Mutations in a minibinder against the head fiber protein of Clostridium

The target was the head fiber protein of Clostridium.

Target sequence: MLKSNESITITGESKIGDKVVVSMVASITTDGGNYPNSSNTVLDKELYAANIEACQADIAAFNTKVFEKQKQILGGTK

Starting binder sequence: SLPIFDFNLNGKVDLQKVQQAAMDAIAKKPGSKNDQIQINFTFQDQDQDQDDQSEEEQIARVVETIDKAL

All structures and binding effects described here were predicted by computation, and none was measured in a laboratory.

Our calculations indicated that D24A+K29R was neutral toward complex formation with the target. In the binder's first helix, D24 had formed a hydrogen bond to target Q56, which alanine only grazed. In the following loop, position 29 bonded to target K45 through its backbone, and arginine preserved that link. The lost hydrogen bond had no evident cost in this pairing, and the starting design remained the running best.

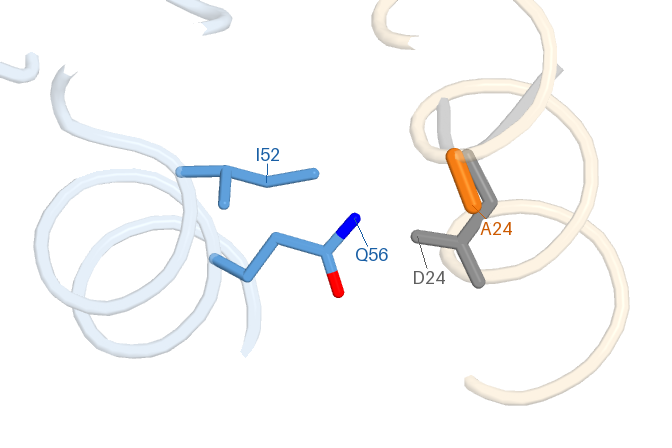
D24A beside target I52 and Q56, with the old side chain in gray, the new one in orange and target residues in blue. Here and below, any dashes link polar atoms that lie close in one sampled model; a bond that most other predictions lack is treated as absent in the text.

The A27D+Q36V variant was set against the running best, and its predicted binding was inferior. Helix residue A27 had rested against target Y48 and I52, whereas aspartate kept only I52. Loop position 36 packed against target L43 as either residue, but binder N34 lost its backbone bond to target K45. A carboxylate probably suited the nonpolar patch poorly, although the mutations were not separated. Neither was kept.

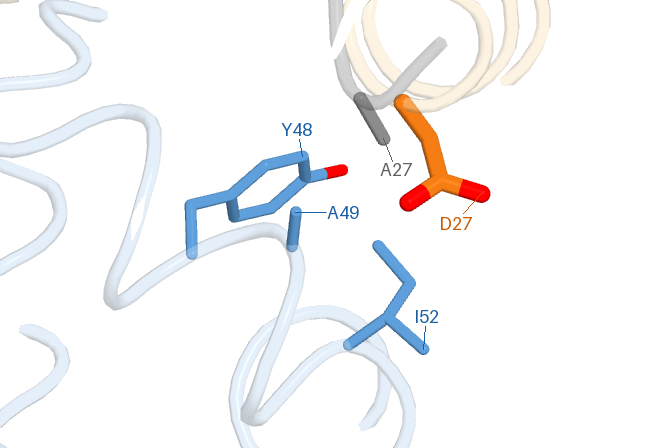
A27D with target Y48, A49 and I52.

For T42S+D45T, the computed verdict was that the change was inconsequential. Position 42, in the binder's second strand, skimmed target N37 before and after. In the next loop, position 45 exchanged a faint touch on target G33 for one on target N34. Such marginal contacts presumably left little to gain or lose, and the starting design stayed.

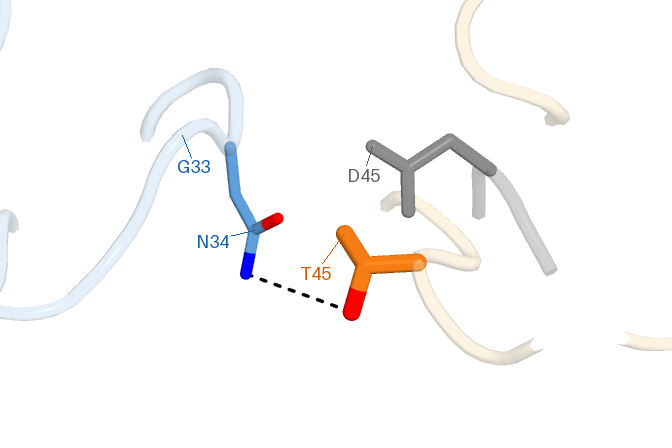
D45T near target G33 and N34.

The calculations indicated that Q20K+I37V favored complex formation. Helix residue Q20 had hydrogen-bonded to target Q56, which lysine scarcely reached. In the strand, V37 retained the backbone pairing with target V42 and the contact with target K45, and now also packed against V42. Binder Q38 lost its bond to target S39. A better fit of the smaller branched side chain may have outweighed the lost bonds, but neither mutation could be credited alone. Both entered the running best.

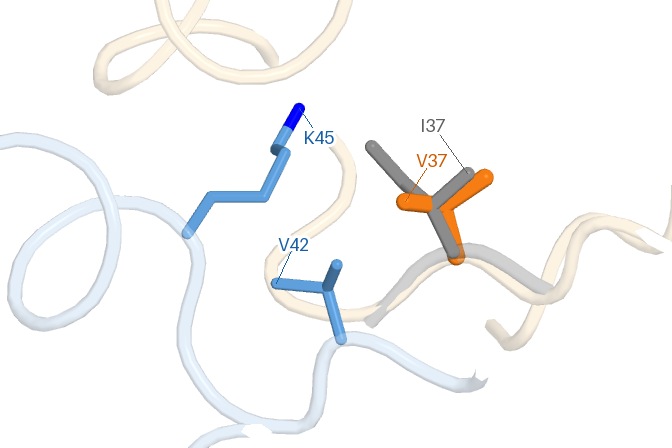
I37V with target V42 and K45.

Set against this new running best, Q19T+I26V was superior in predicted binding. Both mutations shortened helix side chains. Q19 had hydrogen-bonded to target S38 and N63, while threonine only brushed target N40, I59 and N63. V26 kept isoleucine's contact with target K45 but lost that with target V42. Nearby, binder L15 shifted from target S38 to N63, and binder Q16 gained packing against target A60 and a hydrogen bond to its backbone. The smaller residues may have let the helix settle more favorably, and both were carried forward.

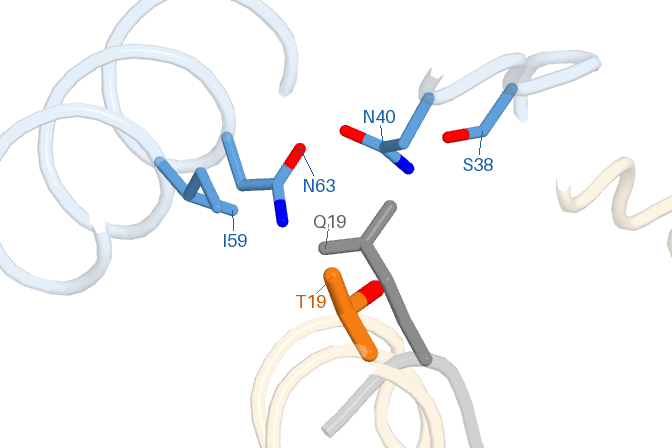
Q19T among target S38, N40, I59 and N63.

The prediction for T19I+N40L+F41N was strongly detrimental. In the binder's strand, N40 had hydrogen-bonded to target S39, and F41 had both paired with and packed against target S38. Leucine could not offer that side-chain bond, asparagine lacked the aromatic surface, and isoleucine enlarged the lightly engaged helix position 19. The variant could not be placed reliably on the target, so its contacts were unknown, and it was discarded.

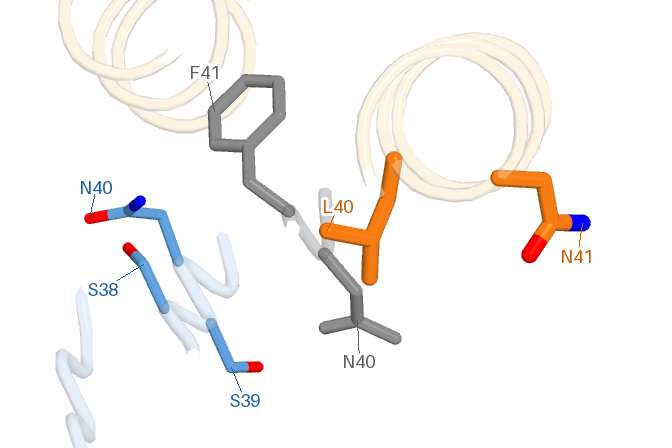
F41N+N40L overlaid on the earlier design's pose, with target S38, S39 and N40.

According to the calculations, L2F+F43I neither favored nor disfavored the complex. Phenylalanine at position 2, near the binder's amino terminus, reached target T41, whereas leucine had made no lasting contact. At strand position 43, isoleucine packed against target Y35 as phenylalanine had, suggesting that a ring was dispensable there. Added packing by binder L15 on target S38 and binder D45 on target Y35 brought no net benefit, and the pair was not retained.

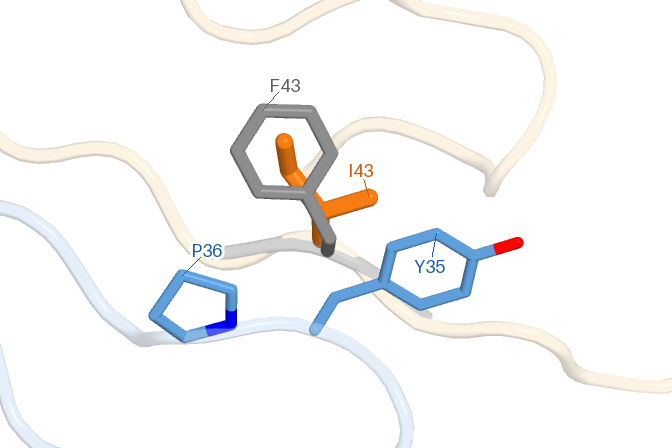
F43I beside target Y35 and P36.

Compared with the running best, I39R+N40S had far inferior predicted binding. Binder I39 had paired its backbone with target N40, while binder N40 bonded to target S39. No dependable bound arrangement emerged for the variant. A long, charged arginine in place of a strand-favoring hydrophobic residue may have disturbed the pairing, or serine may have been too short to replace the amide. Both were dropped.

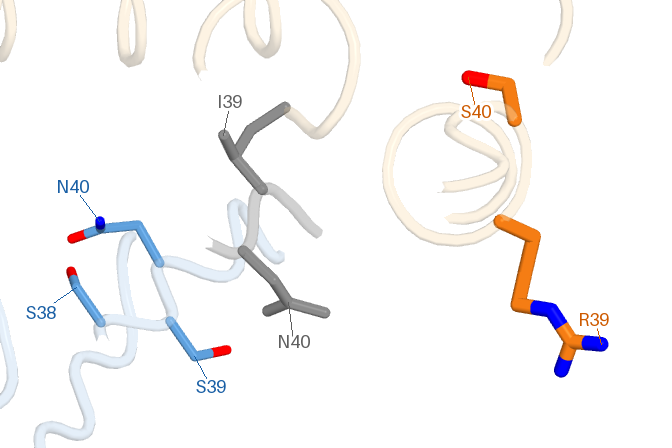
I39R+N40S superimposed on the earlier design's pose, with target S38, S39 and N40.

The modelled effect of K20L+M23I was detrimental. In the helix, L20 packed against target Q56 and I59, where lysine had hardly touched Q56. I23 kept methionine's contacts with target N40, V42 and Y48 but lost I59. Although some contacts formed elsewhere, binder Q16 lost its hydrogen bonds to target A60 and T64. Branched isoleucine may have lacked methionine's reach, or leucine may have displaced the helix. The running best was unchanged.

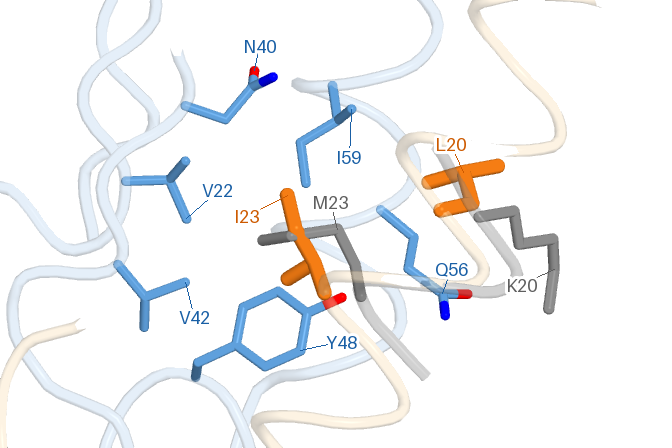
M23I+K20L with target V22, N40, V42, Y48, Q56 and I59.

Our calculations showed V26I+G31D to be neutral toward complex formation. Restoring isoleucine at helix position 26 recovered packing against target V42, and binder M23 gained contact with target V22. In the loop, G31 had had no steady partner, and aspartate only skirted target K45 without forming a salt bridge. The extra packing gave no net advantage, and neither mutation was adopted.

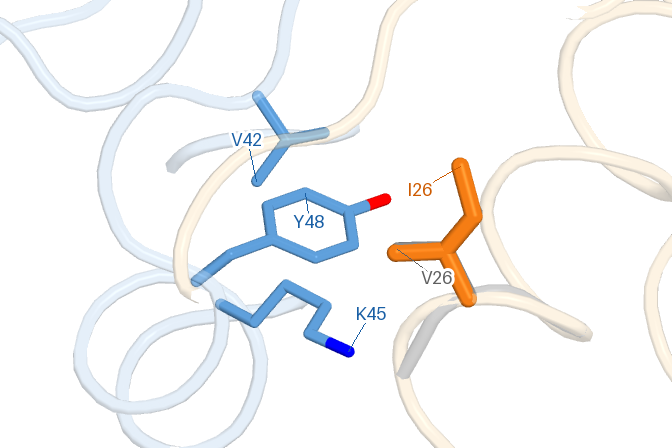
V26I with target V42, K45 and Y48.

The N10G+V26I variant was indistinguishable from the running best in predicted binding. Position 10, in the binder's first strand, made no persistent target contact as either residue. I26 again added target V42, while binder M23 traded target N40 for V22. These two returns to isoleucine suggested that the earlier gain owed more to Q19T than to I26V, though each carried a companion mutation. The running best stood.

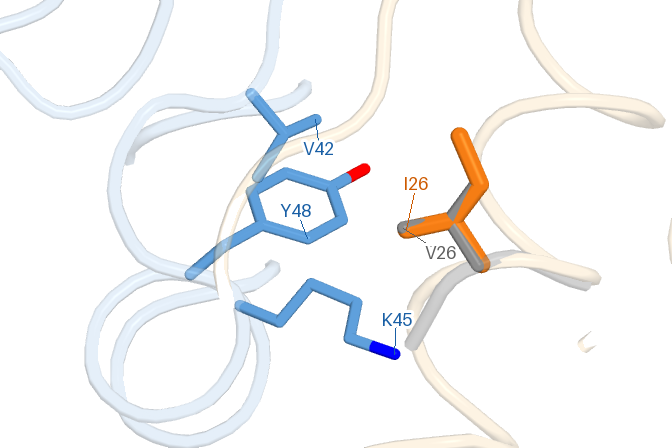
V26I alongside target V42, K45 and Y48.

For P30R+N34P+D35L, the computed verdict was beneficial. All three lay in the loop between helix and strand. P30 had packed against target E46 and A49, and arginine kept A49 while forming a salt bridge with E46, to which the backbone of binder G31 also bonded. P34 and L35 preserved their predecessors' backbone bonds to target K45. Charge pairing was a plausible source of the gain, though proline may also have stiffened the loop. All three were carried forward.

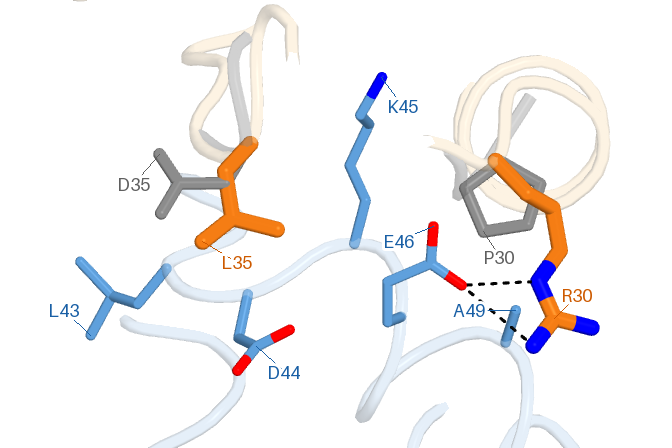
D35L+P30R with target L43, D44, K45, E46 and A49.

The calculations indicated that L15E+I39M strongly disfavored complex formation. Helix residue L15 had packed against target N63, and strand residue I39 had paired with target N40. The variant had no trustworthy placement from which to read new contacts. Glutamate may have been costly to shield from water, and methionine lacked the branching that favors a strand. Either could have been responsible, and neither was kept.

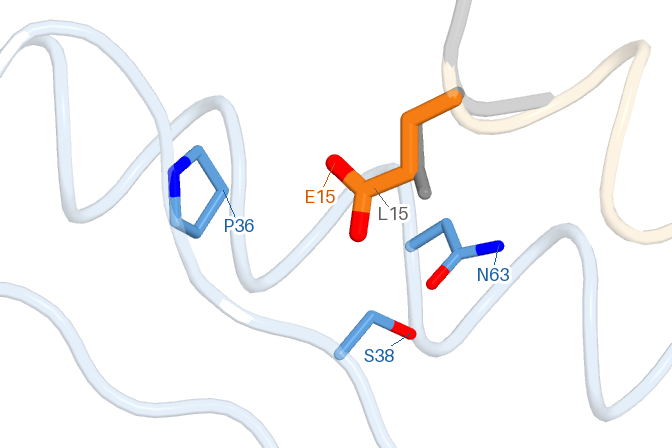
L15E laid over the earlier design's pose, with target P36, S38 and N63.

Against the running best, the predicted binding of D24N+N40Q was far inferior. Helix residue D24 had hydrogen-bonded to target Q56 and strand residue N40 to target S39, but the variant's binding geometry was unresolved. Since D24A had been tolerated in an earlier background, suspicion fell on N40Q, whose extra methylene could have misplaced the amide. The pair was set aside.

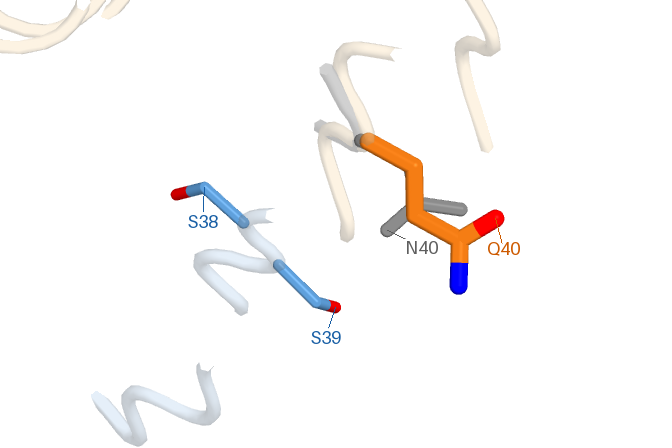
N40Q overlaid on the earlier design's pose, with target S38 and S39.

The modelled effect of K20H+F41T was severely detrimental. In the helix, H20 formed a hydrogen bond to target Q56 that lysine had lacked, while binder D24 lost its own. In the strand, threonine kept the backbone pairing with target S38 but lost phenylalanine's packing there. Binder V26 and V37 also ceased to pack against target V42. Backbone pairing apparently could not make up for the missing ring, although histidine may have contributed. The variant was rejected.

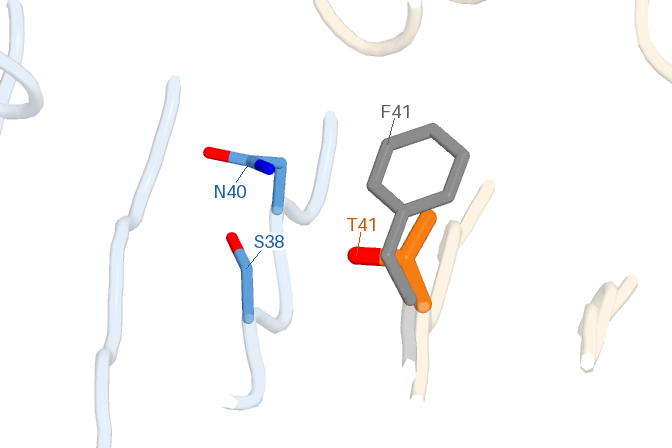
F41T beside target S38 and N40.

Our calculations indicated that M23Y+N40S greatly disfavored the complex. Helix residue M23 had nestled among target V22, V42, Y48 and I59, where a rigid tyrosine ring might not have fitted. Serine again shortened the strand side chain that had bonded to target S39. With no credible model of the bound variant, these explanations could not be distinguished, and both mutations were dropped.

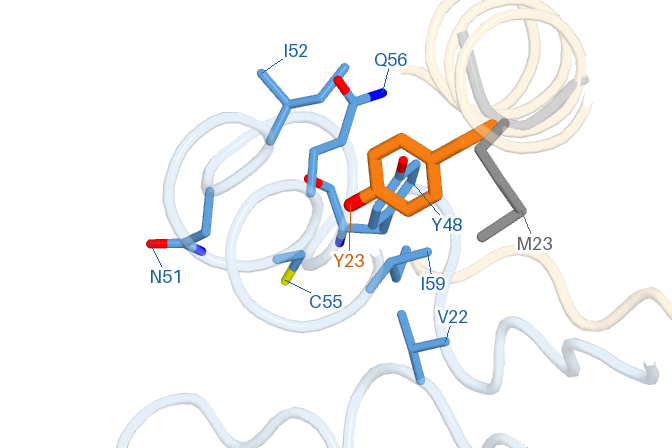
M23Y superimposed on the earlier design's pose, with target V22, Y48, N51, I52, C55, Q56 and I59.

The Q38I+F41I variant was set against the running best, and its expected binding was much poorer. In the strand, Q38 had hydrogen-bonded to target S39, which an isoleucine side chain could not do, and F41 had lain against target S38. The new contacts could not be established. The result was consistent with a need for more than hydrophobicity at position 41, though the lost amide may also have mattered. Neither mutation was retained.

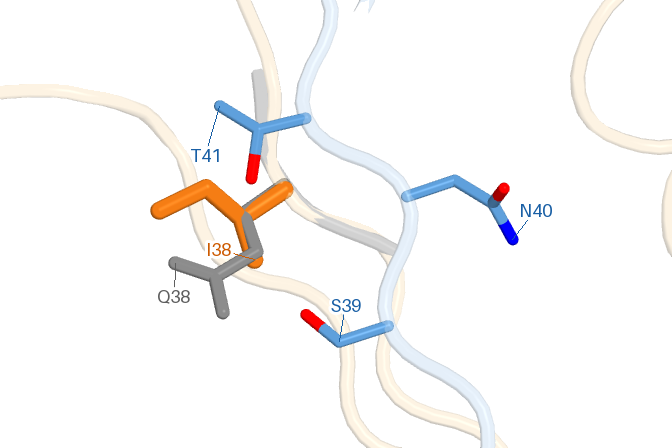
Q38I laid over the earlier design's pose, with target S39, N40 and T41.

The best design overall carried Q19T+Q20K+I26V+P30R+N34P+D35L+I37V. Its predicted binding was far better than that of the starting design, and its interface was modelled with confidence.

Final binder sequence: SLPIFDFNLNGKVDLQKVTKAAMDAVAKKRGSKPLQVQINFTFQDQDQDQDDQSEEEQIARVVETIDKAL

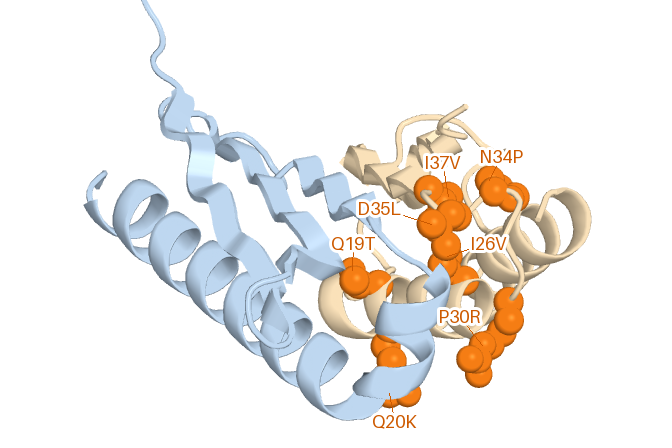
The whole final complex, with the target in pale blue, the binder in pale orange and side chains that differ from the start as orange spheres.

The predictions favored a binder strand whose V37, I39 and F41 paired with the backbone of target V42, N40 and S38, respectively. They pointed to branched hydrophobic residues at binder positions 37 and 39, asparagine at 40 to bond with target S39, and phenylalanine at 41. Every variant that altered position 39, 40 or 41 fared far worse, although each also carried another mutation. Position 43 accepted either phenylalanine or isoleucine against target Y35.

On the binder's helix, the predictions favored flexible methionine at 23 in the target's hydrophobic patch, alanine at 27, leucine at 15 and compact threonine at 19, with Q16 bonding to target A60 and T64. Valine and isoleucine both served at 26. In the loop, they favored arginine at 30 opposite target E46, together with P34 and L35 and intact backbone bonds to target K45. They argued against acidic residues at binder positions 15 and 27, branched or bulky replacements for M23, and giving up the strand's I39, N40 or F41.